Mutating a minibinder against a bacterial GFA family protein

The target was a bacterial GFA family protein with this sequence: MKKHKGGCLCGAVRFEVKGDPLLSGVCYCRDCQYVAGGAGAYGMMFPAEALTITQGETSVFTVKGGSGADVYRHFCPNCGVHLISHNGAHPQFRAIKAGVLDDPSCFKSEGSIWTSSAQPWHRIDPDLPNIPRNPEPIDEQNVPADEVSFSR

The starting binder, 91 residues long, had this sequence: MRRRVVRFYGLTARFEVDMERRLIRIVAPMFLAGPRVSDRFPGEPAEVEDGPITPALAAIDVEVPEDLDEDEAVDLAIRYARMAMYAYLMN

Predicted starting complex, target first:
Amino acid sequence: MKKHKGGCLCGAVRFEVKGDPLLSGVCYCRDCQYVAGGAGAYGMMFPAEALTITQGETSVFTVKGGSGADVYRHFCPNCGVHLISHNGAHPQFRAIKAGVLDDPSCFKSEGSIWTSSAQPWHRIDPDLPNIPRNPEPIDEQNVPADEVSFSR
Amino acid sequence: MRRRVVRFYGLTARFEVDMERRLIRIVAPMFLAGPRVSDRFPGEPAEVEDGPITPALAAIDVEVPEDLDEDEAVDLAIRYARMAMYAYLMN
């Protein structure tokens, strides 16, 4: 299984992650814009057990996300670079910022979320799925379903 | 009209493709505790929700582009379902 390596700008925090990401995308919510210095957050989601901190320690900034669950944002306390985030309601996953990989060219976006919060100067690929905001709730229950195999 | 289910790490998203209306509907679990960083907050302070964190079902409606056939529309629906799951897991 292939390993990806990465770390913060100053080198104090290093990590490895095994395998391909489960999902990859760009989030344009305002919290992500603050963390990314105005850009969207380019994220790669992995199983939590695929990620190992190999050097140093992160500090954590905790905030409520759009769902109301805690979002844990891990950053290097020396250089301030954000590396990893996860939603406390889904502790089995980790999201890694594509820009902290040693080879970030492997990132391949599947689409964007929170695009309604995007700035006019953001470039969002119109040919990929774009989710403007959390959708409206429905009370439809017991909708019949067929199973379909994923094709990637 | 076709109905499909997409399963991902214990999560289920359903979609329907209606080629007569040229509409895709994706139904997926979401947490509905209210947005802290939605577009209704540009320039306003975020609000903290005090209630329980409870998953609910939500729908995303997508128009099928005129140049897509049904197989292509199903593929598009799957791509949207994956991004809906991404949004759910990130928020």

The site centred on target strands bearing Leu22, Leu23, Met45 and Phe93, with neighbouring loops supplying Glu110, Ile113 and a proline-rich stretch from Pro129 to Ile138. The binder laid its C-terminal helix across this largely nonpolar surface and ran its fourth strand alongside the proline-rich stretch. All structures and binding changes here were computed rather than measured. Each design was built on the running best, initially the starting binder.

The first design changed arginine 3 to methionine, arginine 79 to isoleucine and tyrosine 88 to arginine. The predicted outcome was a loss of affinity. Met3, in the first strand, added a backbone hydrogen bond to target Glu147, while on the helix Ile79 met target Pro129 and Arg88 stayed against target His90. Binder Met30 and Met83 lost contacts with the proline-rich loop, but no single mutation could be blamed.

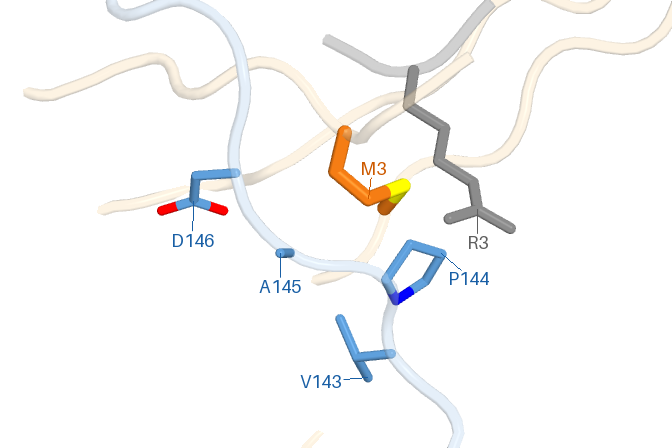
Arginine 3 to methionine near target Pro144 and Asp146, with the old side chain gray, the new one orange and target residues blue. Throughout, dashed lines are the polar contacts of just the one model drawn; the text follows the consensus of the predictions, so the two can differ.

For isoleucine 53 to tyrosine, the prediction was that binding stayed about flat. Both side chains rested on target Gly68, so the larger ring found no new partner from this binder loop.

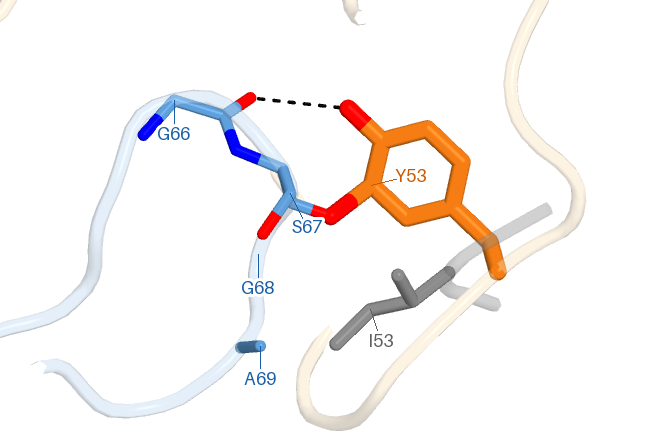
Isoleucine 53 to tyrosine, with target Gly66 through Ala69.

In the computational screen, valine 37 to phenylalanine left predicted binding about the same. This loop valine had only grazed target Asp31; phenylalanine made a backbone hydrogen bond to it and reached target Phe61 and Val63. The binder's first strand lost contacts with the target's tail, possibly offsetting the gain.

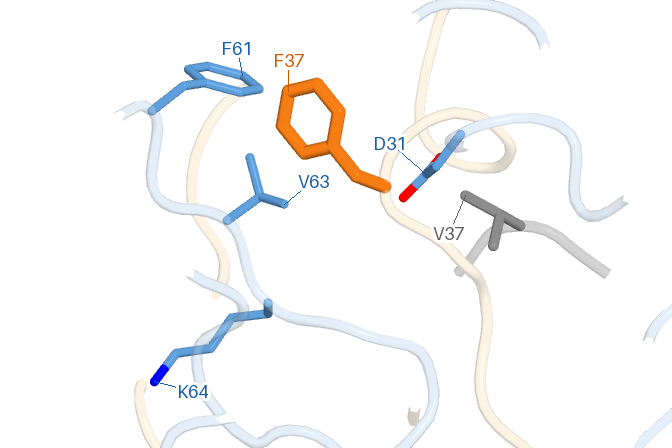
Valine 37 to phenylalanine beside target Asp31, Phe61 and Val63, with the old binder overlaid on the new pose.

After arginine 36 to aspartate, valine 37 to alanine and methionine 90 to tyrosine, modelled affinity was on a par with the running best. In the loop, Asp36 gave up target Lys64 and Ala37 only brushed target Gly66. On the helix, Tyr90 kept target Met45 and Ala95, added Cys27, Cys32 and Ile113, and hydrogen bonded to Lys97. That pocket apparently had room for a ring.

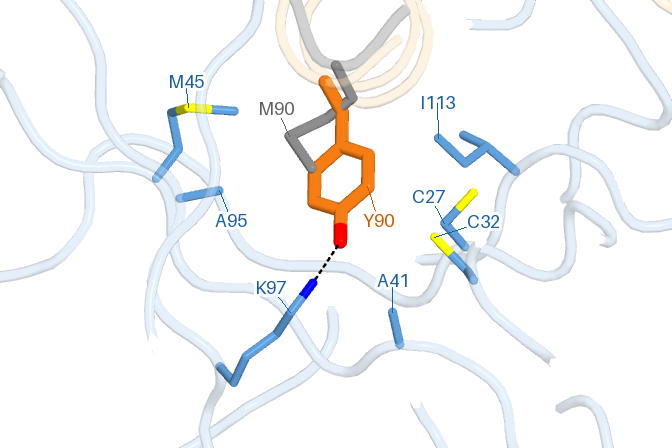
Methionine 90 to tyrosine, with target Cys27, Cys32, Met45, Ala95, Lys97 and Ile113.

Valine 6 to leucine had essentially no effect on predicted binding. This first-strand position lost its contact with target Phe150, suggesting that the contact mattered little.

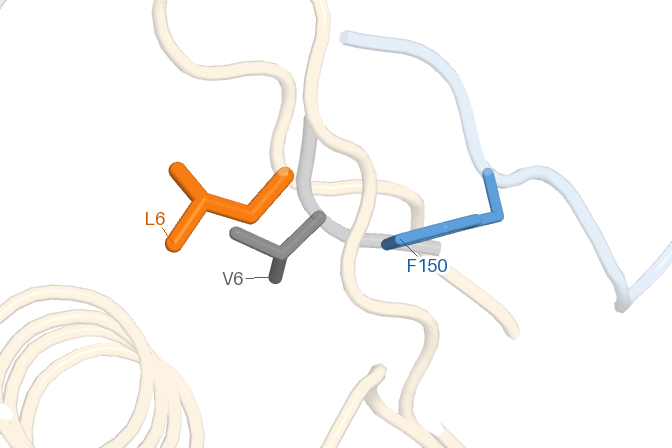
Valine 6 to leucine, with target Phe150.

Next came arginine 7 to tryptophan, and the predicted outcome was little change in affinity. The first-strand arginine had skimmed target Glu147 and Phe150, and tryptophan found no lasting partner for its broad ring.

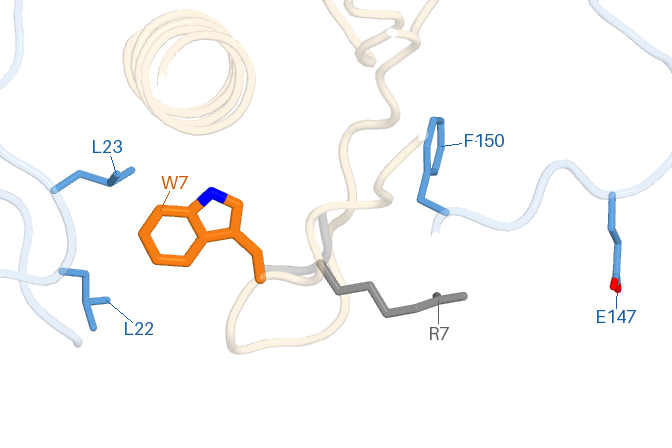
Arginine 7 to tryptophan, with target Leu22, Leu23, Glu147 and Phe150.

The computed call for proline 35 to leucine was roughly level binding. The loop proline had no regular target contact, and leucine just reached target Gly66. The binder shifted and shed some contacts with the target's tail, again at no evident cost.

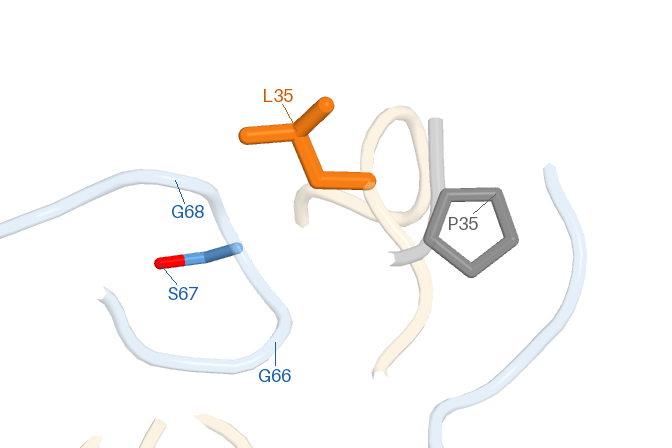
Proline 35 to leucine near target Gly66 through Gly68, with the old binder overlaid on the new pose.

Screened together, arginine 7 to isoleucine, tyrosine 9 to isoleucine and arginine 82 to tyrosine were predicted to weaken binding. In a shifted pose, Ile7 met target Phe150, but loop residue 9 left target Leu22 and Phe93. On the helix, Tyr82 lay against target Leu22, Leu23 and Met45, without arginine's salt bridge to Glu110 or its hydrogen bond to the Leu22 backbone. The losses at either 9 or 82 could have explained the result.

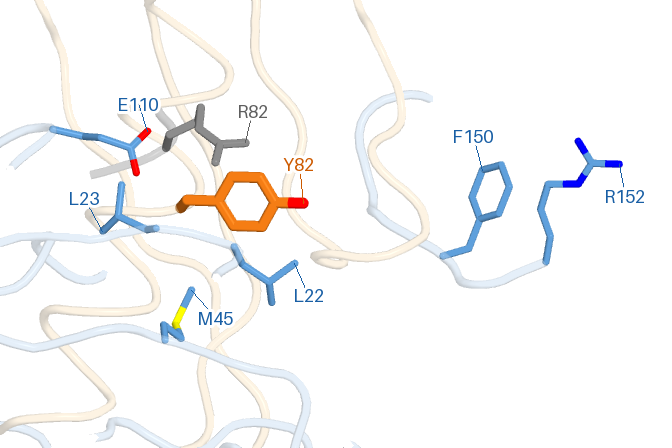
Arginine 82 to tyrosine, with target Leu22, Leu23, Met45 and Glu110.

After valine 6 to alanine, leucine 57 to valine and leucine 89 to alanine, affinity was expected to fall below the running best. Ala6 still touched target Phe150, and Val57 kept the fourth strand's backbone pairing with target Ile138. On the helix, Ala89 retained target Phe93 but lost Met45 and His90, and binder Tyr86 lost its hydrogen bond to target Gly25. Poorer helix packing seemed the likeliest cause, though it was not isolated.

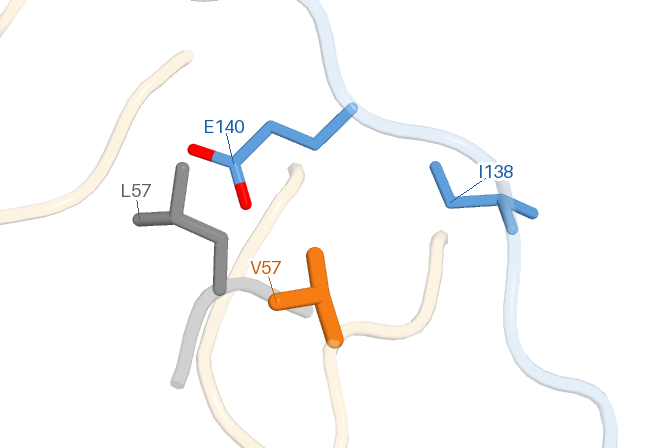
Leucine 57 to valine, with target Ile138 and Glu140.

Phenylalanine 8 to leucine, arginine 36 to lysine and alanine 58 to leucine together made little difference to modelled binding. Leu8 preserved the first strand's nonpolar contact with target Leu22 and Leu23. Lys36 traded target Lys64 for Cys29, Asp31 and Trp114, and Leu58, in the fourth strand, added target Pro137 to Pro135. Binder Tyr86, however, came off target Met45.

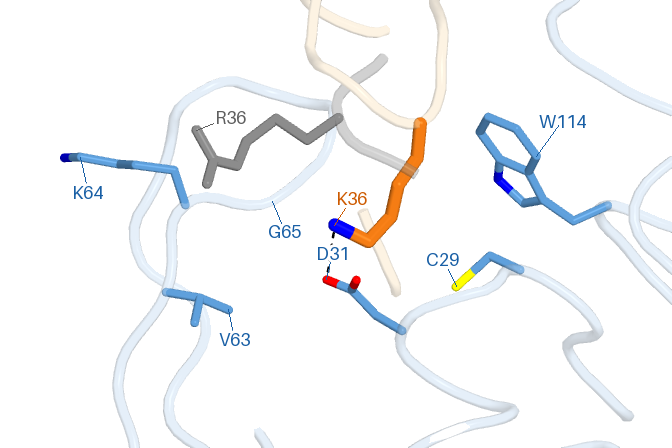
Arginine 36 to lysine, with target Cys29, Asp31, Lys64 and Trp114.

For valine 37 to lysine, the predicted outcome was no real change in affinity. Where valine had grazed target Asp31, lysine settled against Cys29 but approached the target's positive Arg73, so repulsion may have cancelled the added contact. The starting binder remained the running best.

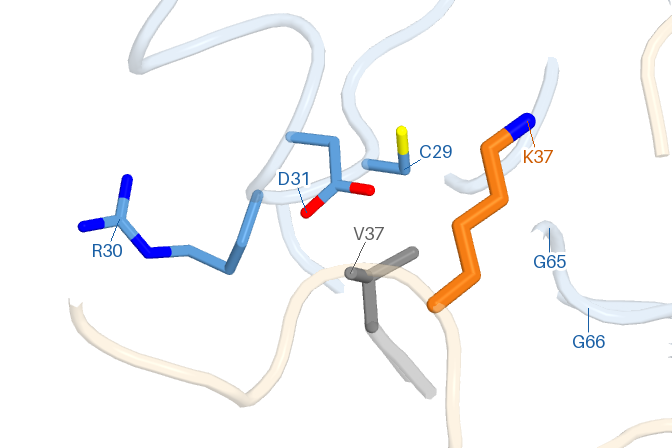
Valine 37 to lysine, with target Cys29, Arg30 and Asp31.

The call for tyrosine 88 to leucine was that predicted binding went up. Tyrosine had leaned on target His90, whereas leucine met target Pro135, a reasonable nonpolar match for an aliphatic side chain. The pose shifted: binder Tyr9 gained target Pro47 and a hydrogen bond to Glu49, binder Leu11 reached target Phe93, and some tail contacts went. Those gains had also appeared in a neutral design, so the helix's new seating may have mattered more. This became the running best, and Leu88 was carried forward.

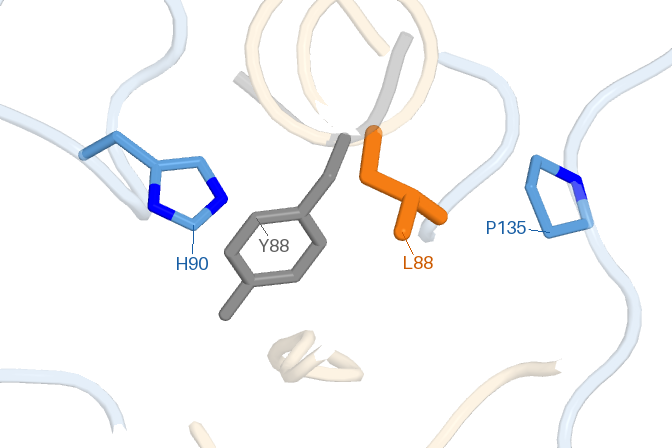
Tyrosine 88 to leucine, with target His90 and Pro135.

On that background, alanine 58 to glutamate was predicted to weaken binding. Glutamate still touched target Pro135, but the binder moved and its Tyr9 lost the hydrogen bond to target Glu49. A carboxylate was probably a poor match for this proline-rich, acidic stretch.

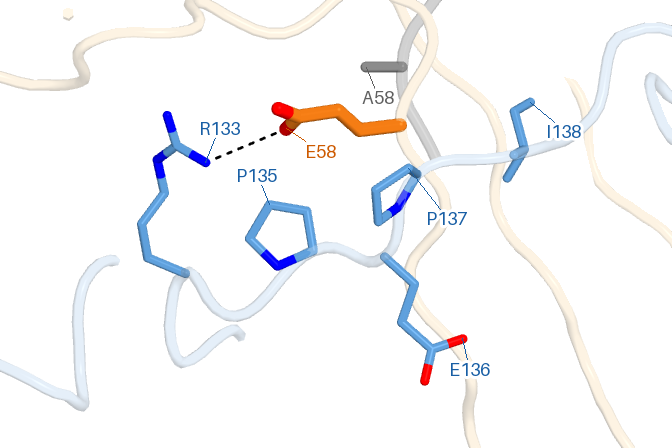
Alanine 58 to glutamate, with target Pro135, Glu136 and Pro137.

After alanine 58 to methionine, computed affinity was lower than in the running best. Methionine spread beyond target Pro135 to Asn134 and Pro137, yet the pose moved and the same Tyr9 hydrogen bond disappeared. Leucine had been tolerated here alongside other mutations, so any preference for alanine may have been specific to the Leu88 pose.

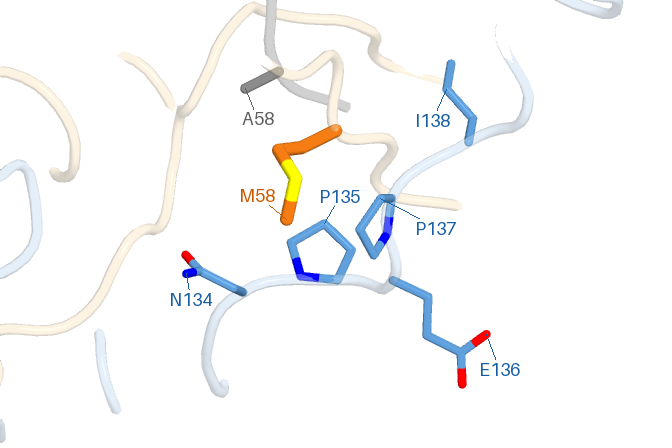
Alanine 58 to methionine, with target Asn134, Pro135 and Pro137.

Glycine 10 to tyrosine, proline 42 to valine and arginine 79 to tryptophan greatly weakened predicted binding. Gly10 had skimmed the target's tail, whereas Tyr10 hydrogen bonded to target His90 and Gln92 and lay on Phe93. Loop residue 42 lost target Arg30 and Tyr34, while Trp79 kept target Pro129 and added Leu128 and a hydrogen bond to the Glu110 backbone. The pose shifted, and binder Tyr9 and Leu11 lost their recently gained contacts. Replacing glycine and proline may have distorted both loops, but the three effects could not be separated.

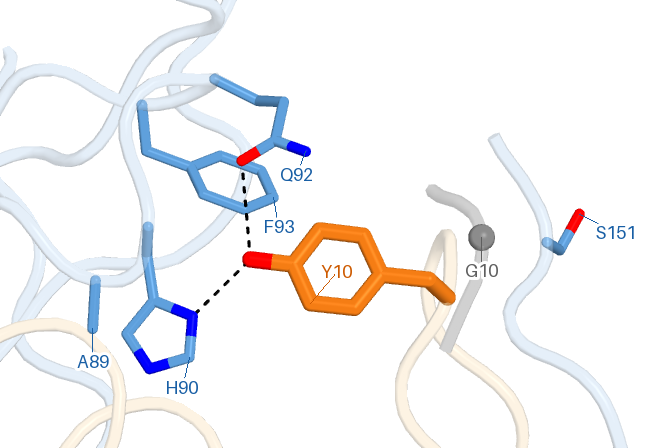
Glycine 10 to tyrosine, with target His90, Gln92 and Phe93.

Another design combined arginine 4 to glycine, serine 38 to lysine and isoleucine 53 to tyrosine. The predicted outcome was a gain of affinity. First-strand position 4 had no steady contact either way, and loop position 38 remained marginal. Tyr53 covered target Ala69 and Gly88 as well as isoleucine's partner, Ala89. Binder Leu88 added target Asn134, and binder Leu89 made a backbone hydrogen bond to target Asn87. Tyr53 alone had been neutral in the starting binder, so the gain may have needed the new pose or the other mutations. All three were kept.

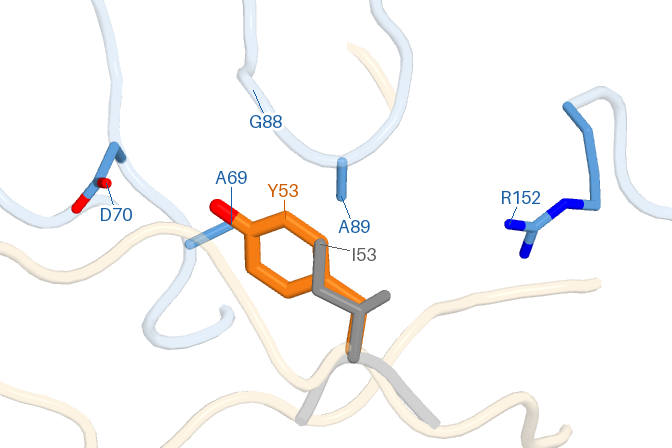
Isoleucine 53 to tyrosine, with target Ala69, Gly88 and Ala89.

That design was the best overall, carrying Gly4, Lys38, Tyr53 and Leu88, and was predicted to bind far better than the start. Its sequence was: MRRGVVRFYGLTARFEVDMERRLIRIVAPMFLAGPRVKDRFPGEPAEVEDGPYTPALAAIDVEVPEDLDEDEAVDLAIRYARMAMYALLMN

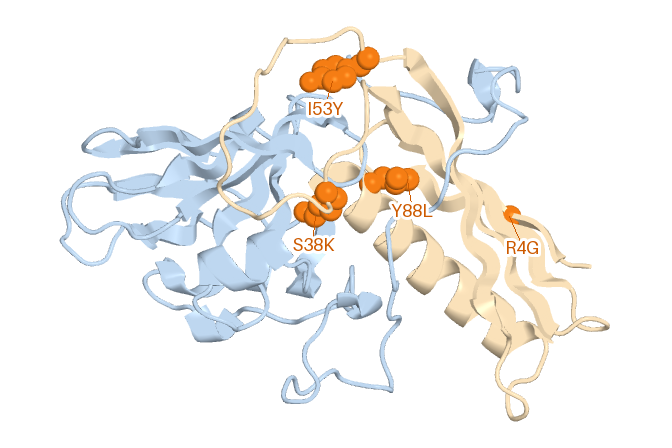
The final complex, with the target pale blue, the binder pale orange and side chains differing from the start as orange spheres.

The predictions favored a binder helix with nonpolar or aromatic Met83, Tyr86, Leu89 and Met90 over the surface around target Met45, Phe93 and Ile113, and with Arg82 paired to target Glu110. Leucine at binder position 88, facing target Pro135, was the only improvement isolated to one mutation. Around the helix, they favored binder Phe8 and Tyr9 on target Leu22 and Phe93, backbone pairing from binder residues 57 and 59 to the proline-rich loop, alanine at 58, and possibly tyrosine at 53. Changes at binder positions 35 to 37 offered little. The predictions argued against glutamate or methionine at 58 and, less certainly because the mutations came in groups, against shrinking Leu89 or replacing Tyr9, Gly10, Pro42, Arg79 or Arg82.